An antibody Fv against an acyl carrier protein

The starting design is an antibody Fv whose light chain rests on a hydrophobic, helical face of the target, an acyl carrier protein from Henriciella sp., while its heavy chain surrounds a neighbouring polar loop. All structures and binding effects described here are predicted by computer, and none has been measured.

Target: MQINPDLILDYFGNELFIDTSEITNETVLFSSGLIDSFNMINLIMFIEETCQTKITPSEITLDNLDSIEKILTFLSDRSTGD

Starting design: VH: EVQLQESGAELMKPGASVKISCKATGYTVASHYTEWIKQRPGHSLEWIGEIFPKRGHIYYNEKVKGKVTFTADASSNTAYMQLSSLTSEDSAVYYCARAAIAGNYWGQGTTLTVSS VL: DIELTQSPATLSVTPGDSVSLSCRASQSVEFFLHWYQQKSHESPRLLIKYAFSRASGIPSRFSGSGSGTDFTLSINSVETEDFGVYFCQQTLSEQETFGGGTKLDIK

Predicted complex (target, then binder):
């Protein structure tokens, strides 16, 4: 797994066409409405492809995904140790 | 490169138990969902369930709860599915897959035949 | 369980025809609907994920559309290697399910 904040920001800007100039790792993404449900699916697909993993619906939660920091923390548990 | 190798075909009697293996190469089984899928001849695919060893997540299809047990062994990098109390309804091809949505890696299938 | 109803059950076409295969869910699965191809004696192959996204290596003649309960797999200009059975799968529910399949036959 090789995902990092810059890769996520690049994805937001280049593929989802979101203005990233004010986005930090702590910026609220989904509950703020910055990213809608269609773009959430696109983000999920990007993460799955980049990390070569499955994200189940029970894992699609605000606690896991509602900021870049939360996304990175959620993914770090999958790759550490292996 | 990612590969999944399943154990060979099994011929079993009713009432027995069988353990099908799914050995992974190119990645660590403990850090991924392993899916198990059943296909009886002439029928559709049936999701049996999934296991993510490192996170302790095991989900079974409600229809097979009590018949199926998933385990995994980190040292051999192998996932297992045990079927108990076999009946002719268990005769099928059984596939393991690594998170089919994310990577589309499937084992070759294990044919189980249960006959009296 | 969320039932997936695929139609038609069998579709006979000539290479070069364009076809559409339907998958209808008993309740909304949002975009959590995926399409697979299975040829005789082979493992299934993922074609479309999340209703619309082609999996890696899948030709552009395959496309998917829909959301909620009504989904379509389209194949523009069917080729001889496309004959086989096509399954839809939903993963919104943790009780994942597959449709009954559509067999694509040569006419």

Numbering runs sequentially along each chain, and antibody residues are marked heavy or light. Light Phe31, Phe32, Tyr50 and Phe52 together cover the target's Phe38, Ile41, Met45, Pro57 and Ile60. Heavy Glu35, heavy Glu50 and light Glu96 form salt bridges with target Lys54. The starting design is the current lead until a variant outranks it.

Q: What follows from heavy Tyr33→Trp + heavy Tyr59→Phe + heavy Ala99→Asp + light Tyr50→Phe?

A: The variant ranks far worse, with no reliable binding position. Heavy Tyr33 and Ala99 lie against target Lys54 in the lead, so added bulk or charge may fit poorly there. Light Phe50 also lacks the hydroxyl for tyrosine's hydrogen bond to target Glu48.

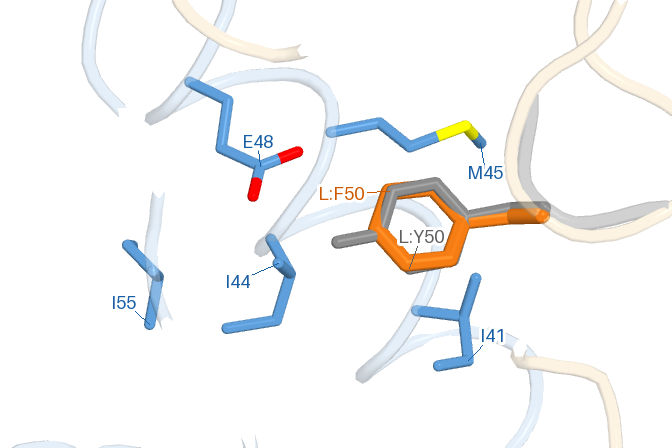
Light Tyr50→Phe, overlaid on the earlier pose near target Ile41, Met45 and Glu48, with the old side chain gray, the new one orange and target residues blue. The close-ups each come from a single predicted structure, whose polar contacts are dashed; some don't hold up in repeat predictions, and the text doesn't count them.

Q: How does heavy Tyr33→Phe + light Phe31→Leu + light Phe32→Leu fare?

A: Predicted affinity is much lower, and the placement is uncertain. Heavy Phe33 cannot keep the hydrogen bond to target Glu59, and leucines probably cover less of the surface around target Ile41 than the rings do.

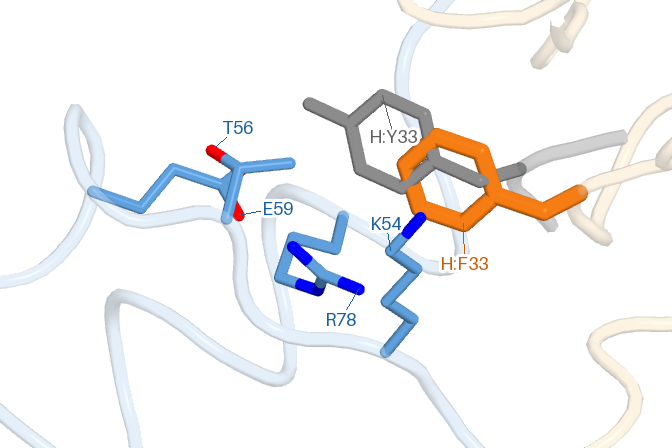
Heavy Tyr33→Phe near target Lys54, Thr56 and Glu59.

Q: What about heavy Phe52→Trp + heavy Ala100→Val + heavy Ile101→Ser?

A: The modelled interaction gets stronger, and this becomes the current lead. In CDR-H3, heavy Ile101 only grazes the target, whereas serine hydrogen-bonds to target Glu48 and pairs backbones with target Thr53. A small polar residue plausibly suits this spot. Heavy Val100 gains contact with target Gln52, heavy Trp52 stays on target Arg78, and heavy Tyr33 lets go of target Glu59. No single replacement can take the credit.

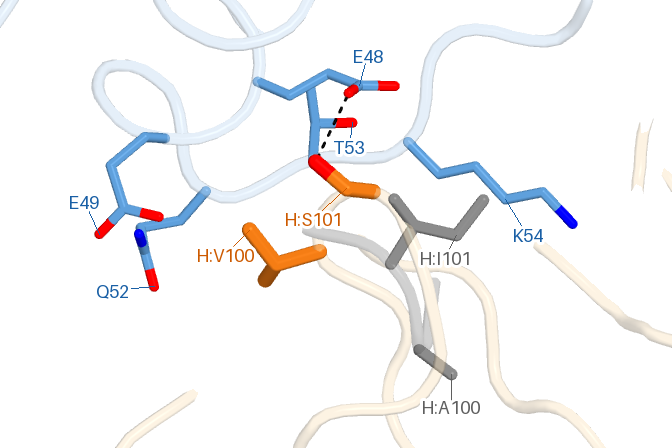
Heavy Ile101→Ser and Ala100→Val near target Glu48, Gln52 and Thr53.

Q: Where does heavy Tyr33→Leu + heavy Trp52→Phe + heavy Tyr105→Ile lead?

A: It is predicted to be very harmful. The antibody shifts, heavy Leu33 only brushes target Lys54, and heavy Phe52 leaves target Arg78. Heavy Ile105 loses a faint contact with target Gln52. The smaller side chains seem to support the loop less well.

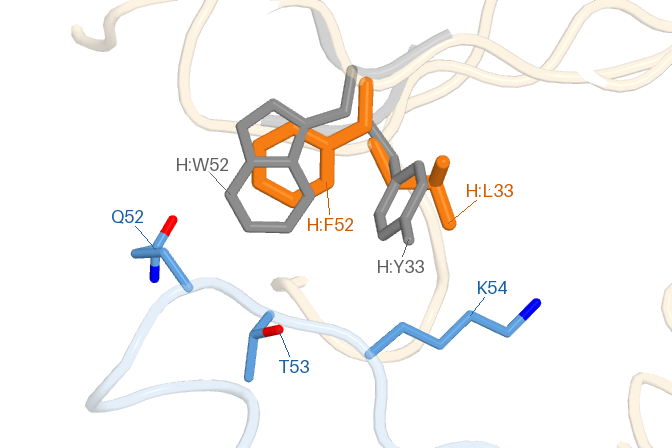
Heavy Trp52→Phe and Tyr33→Leu near target Gln52, Thr53 and Lys54, with the old binder overlaid on the new pose.

Q: What does heavy Arg55→Asn + heavy Ser101→Gly + light Tyr50→Phe do?

A: It is expected to hurt badly. Heavy Asn55 removes a positive charge near target Arg78 and bonds to its backbone, but heavy Gly101 and light Phe50 each lose a hydrogen bond to target Glu48. Their backbone pairing and packing, respectively, survive, which suggests the two hydroxyls matter.

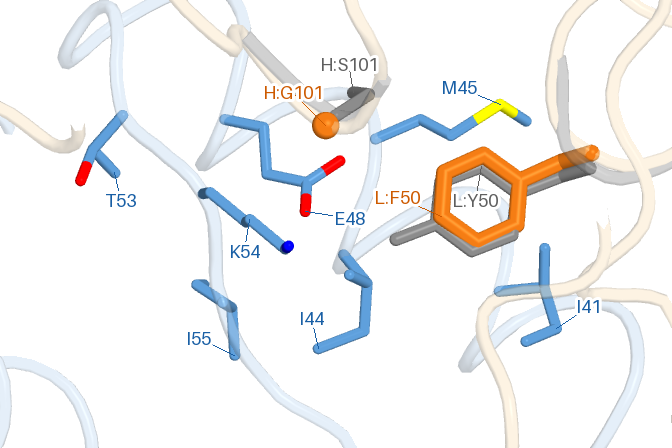
Light Tyr50→Phe and heavy Ser101→Gly near target Met45, Glu48 and Thr53.

Q: And heavy His32→Thr + heavy Val100→His + light Phe52→Trp?

A: This ranks worse. Heavy Thr32 loses the hydrogen bond to the backbone of target Gln52, and heavy His100 leaves that residue too. Light Trp52 keeps target Phe38 and Met45 but misses Ile41, so a larger ring need not cover more.

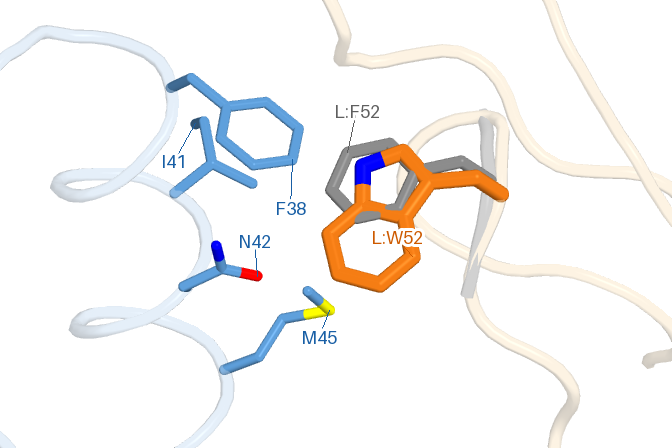
Light Phe52→Trp near target Phe38, Ile41 and Met45.

Q: What comes of heavy Tyr33→Gly + heavy Ser101→Gly + light Phe31→Leu + light Thr91→Tyr?

A: The modelled interaction gets much weaker. The glycines give up packing on target Lys54 and Thr56 and a hydrogen bond to target Glu48, while light Leu31 loses target Phe38. Light Tyr91 reaches target Lys54 and Pro57, apparently too little to compensate.

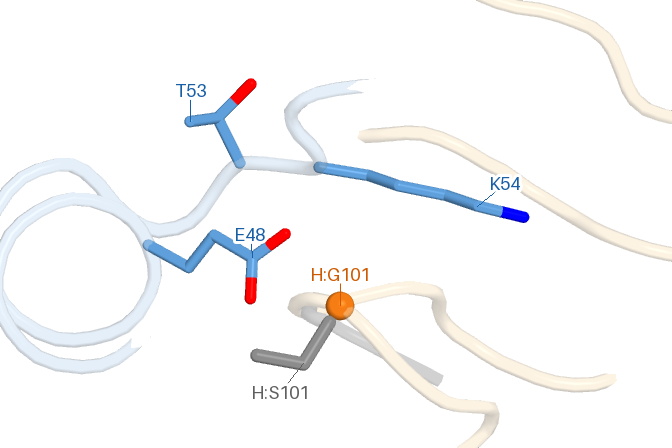
Heavy Ser101→Gly near target Glu48, Thr53 and Lys54.

Q: How does heavy Tyr33→His + heavy Val100→Thr + light Phe52→Asn compare?

A: Predicted affinity is far lower. Heavy His33 keeps target Lys54 but loses Thr56, and heavy Thr100 leaves target Gln52. Light Asn52 hardly meets the hydrophobic patch that phenylalanine covers, likely being too small and polar.

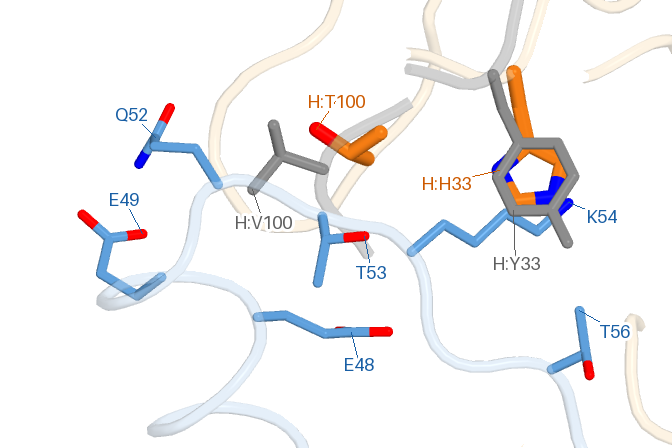
Heavy Val100→Thr and Tyr33→His near target Gln52, Lys54 and Thr56.

Q: What happens with heavy Trp52→Tyr + heavy Val100→Ala + light Leu92→Glu?

A: The set is predicted to be harmful. Packing fades at all three sites, against target Arg78, Gln52 and Pro57 respectively. Charged glutamate is probably a poor partner for proline's nonpolar ring. The variant falls behind despite a new salt bridge from heavy Arg55 to target Asp77.

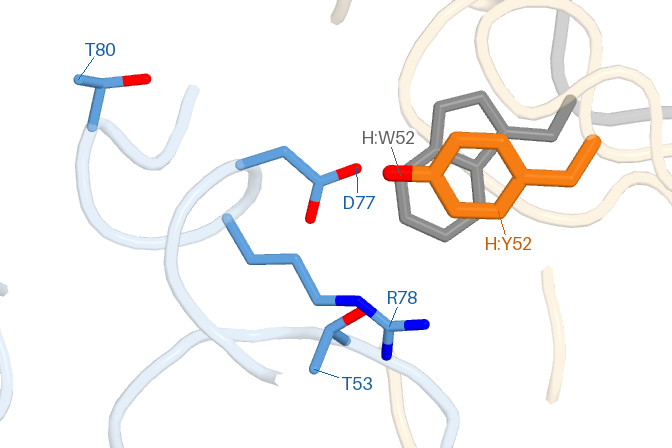
Heavy Trp52→Tyr near target Asp77 and Arg78.

Q: What is the effect of heavy Glu50→His + heavy Arg55→Met + light Tyr50→Trp?

A: It ranks much worse, and no dependable complex emerges. Heavy His50 lacks the negative charge that pairs with target Lys54, and light Trp50 lacks the hydroxyl for target Glu48. Either could outweigh any relief from removing heavy Arg55's charge beside target Arg78.

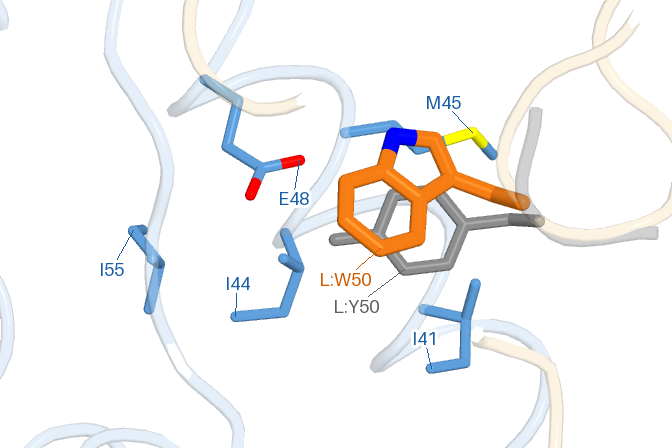
Light Tyr50→Trp, overlaid on the earlier pose near target Ile41, Met45 and Glu48.

Q: What of heavy Tyr33→Ser + heavy Arg55→Trp + heavy Ala99→Ile?

A: These are expected to hurt greatly, and the docking is unresolved. Beside target Lys54, serine removes a supporting ring while isoleucine may crowd the space alanine fills. Heavy Trp55's effect near target Arg78 is unknown.

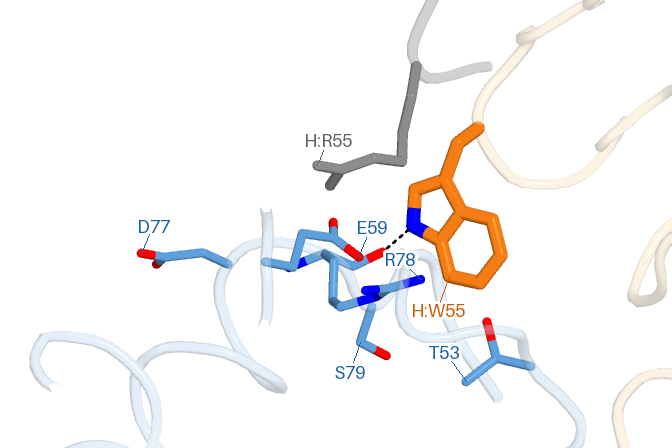
Heavy Arg55→Trp near target Glu59, Asp77 and Arg78.

Q: How does heavy Ser101→Ala + light Lys49→Trp + light Tyr50→Ile turn out?

A: Predicted affinity is much lower, without a trustworthy pose. The replacements remove both hydroxyls serving target Glu48 and the framework lysine paired with target Glu49. Nonpolar side chains presumably leave these acids unsatisfied.

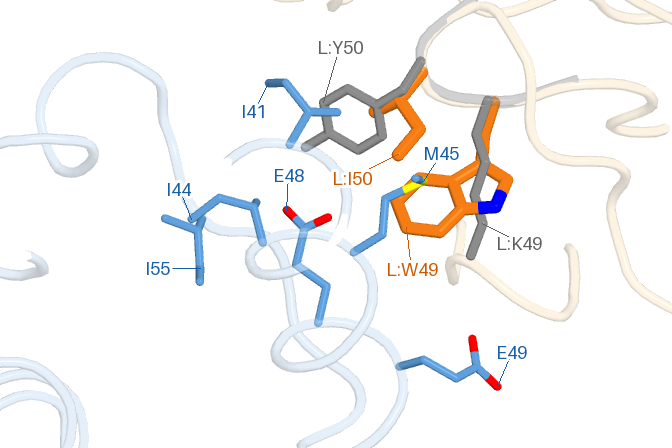
Light Tyr50→Ile and Lys49→Trp, overlaid on the earlier pose near target Met45, Glu48 and Glu49.

Q: What results from heavy His32→Ser + heavy Arg98→Met + light Phe32→Val + light Tyr50→Arg?

A: The variant ranks far worse and cannot be placed with confidence. Both heavy residues bond to the backbone of target Gln52 in the lead, and both light rings pack on target Ile41, so two anchoring regions are probably disturbed together.

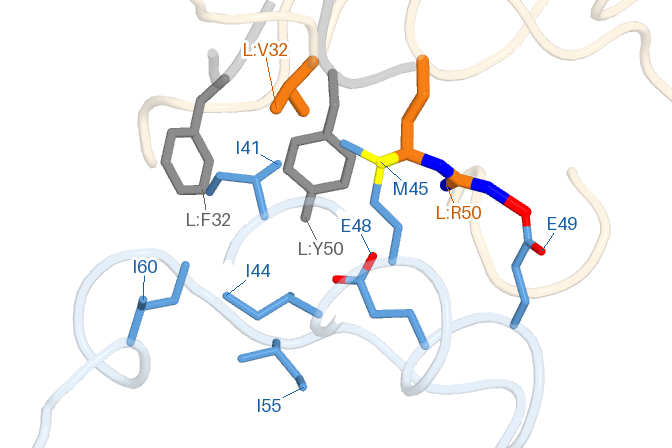
Light Tyr50→Arg and Phe32→Val near target Ile41, Glu48 and Ile60.

Q: And light Lys49→Arg + light Tyr50→Leu + light Phe52→Arg?

A: This is predicted to be very harmful, with the binding position in doubt. Light Arg49 keeps the charge suited to target Glu49, but two rings vanish from target Ile41 and Met45, and light Arg52 would bring charge onto a greasy surface.

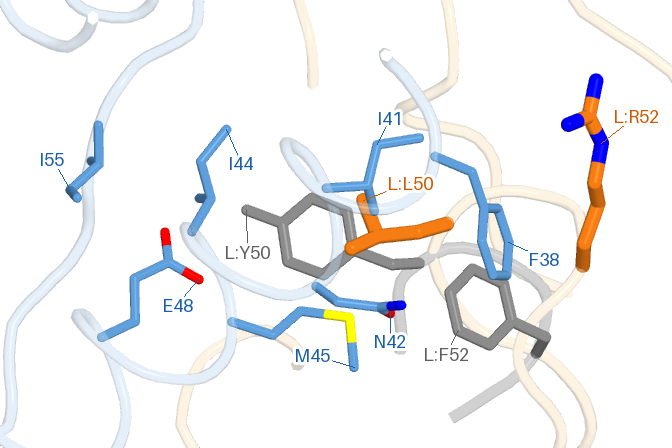
Light Tyr50→Leu and Phe52→Arg near target Phe38, Ile41 and Met45.

Q: What does heavy Trp52→Phe + heavy Ser101→Phe + light Phe52→Asn bring?

A: The modelled interaction gets far weaker. The antibody shifts, and heavy Phe101 trades its hydrogen bonds for packing on target Lys54. Heavy Phe52 touches target Asp77 and Arg78, but light Asn52 loses contact, and light Phe31 and Tyr50 slip off target Ile41.

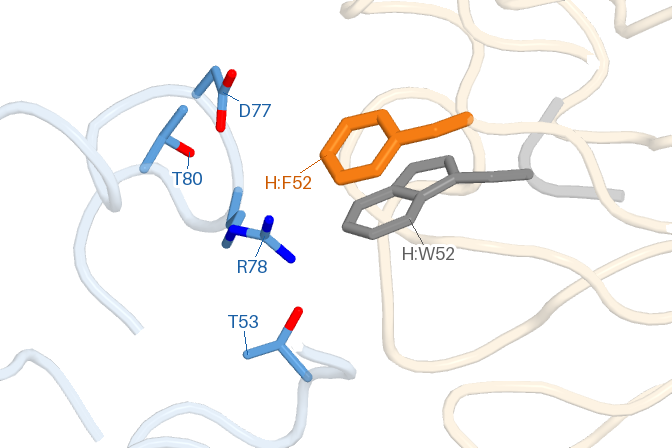
Heavy Trp52→Phe near target Asp77 and Arg78.

Q: What follows from heavy Ala30→Thr + heavy Trp52→Asp + heavy Arg55→Lys + light Ser53→Ala?

A: Predicted affinity is higher, making this the current lead. The antibody shifts, and heavy Lys55, though still near target Arg78, forms a salt bridge with target Glu59 and a hydrogen bond to target Lys54's backbone. Light Ala53 keeps packing on target Met45. Heavy Thr30 and Asp52 make no lasting contact, so contacts do not explain their part. Heavy Ser101 gains packing, while heavy Glu35 loses its salt bridge and heavy Val100 leaves target Gln52. The gain belongs to the set.

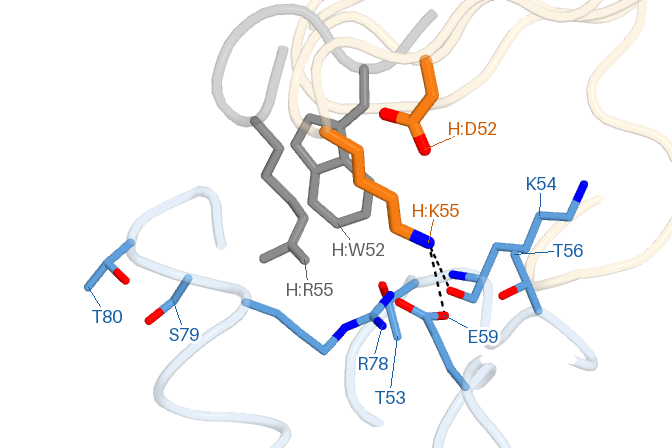
Heavy Arg55→Lys and Trp52→Asp near target Lys54, Glu59 and Arg78.

This design is the best overall, ranking far better than the start with a confidently predicted interface. It carries heavy Ala30→Thr + heavy Phe52→Asp + heavy Arg55→Lys + heavy Ala100→Val + heavy Ile101→Ser + light Ser53→Ala.

Final design: VH: EVQLQESGAELMKPGASVKISCKATGYTVTSHYTEWIKQRPGHSLEWIGEIDPKKGHIYYNEKVKGKVTFTADASSNTAYMQLSSLTSEDSAVYYCARAVSAGNYWGQGTTLTVSS VL: DIELTQSPATLSVTPGDSVSLSCRASQSVEFFLHWYQQKSHESPRLLIKYAFARASGIPSRFSGSGSGTDFTLSINSVETEDFGVYFCQQTLSEQETFGGGTKLDIK

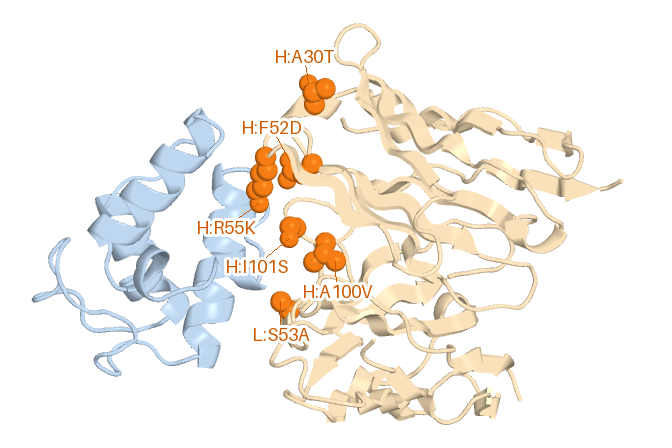
The whole final complex, with the target pale blue, the binder pale orange and side chains that differ from the start as orange spheres.

Because every round combines replacements, lessons about single positions are inferences. The predictions favor aromatic rings at light 31, 32, 50 and 52 over the target's hydrophobic face, and hydroxyls at light Tyr50 and heavy Ser101 for target Glu48. They favor matched charges: light Lys49 with target Glu49, heavy Glu50 with target Lys54, and heavy Lys55 with target Glu59. Heavy Tyr33 packs on target Lys54, and heavy His32 and Arg98 hydrogen-bond to target Gln52, while heavy 52 can do without a ring. The changes to avoid are replacing heavy Tyr33 or light Tyr50, stripping Glu48 of its partners, and putting small or polar side chains in place of the light chain's rings.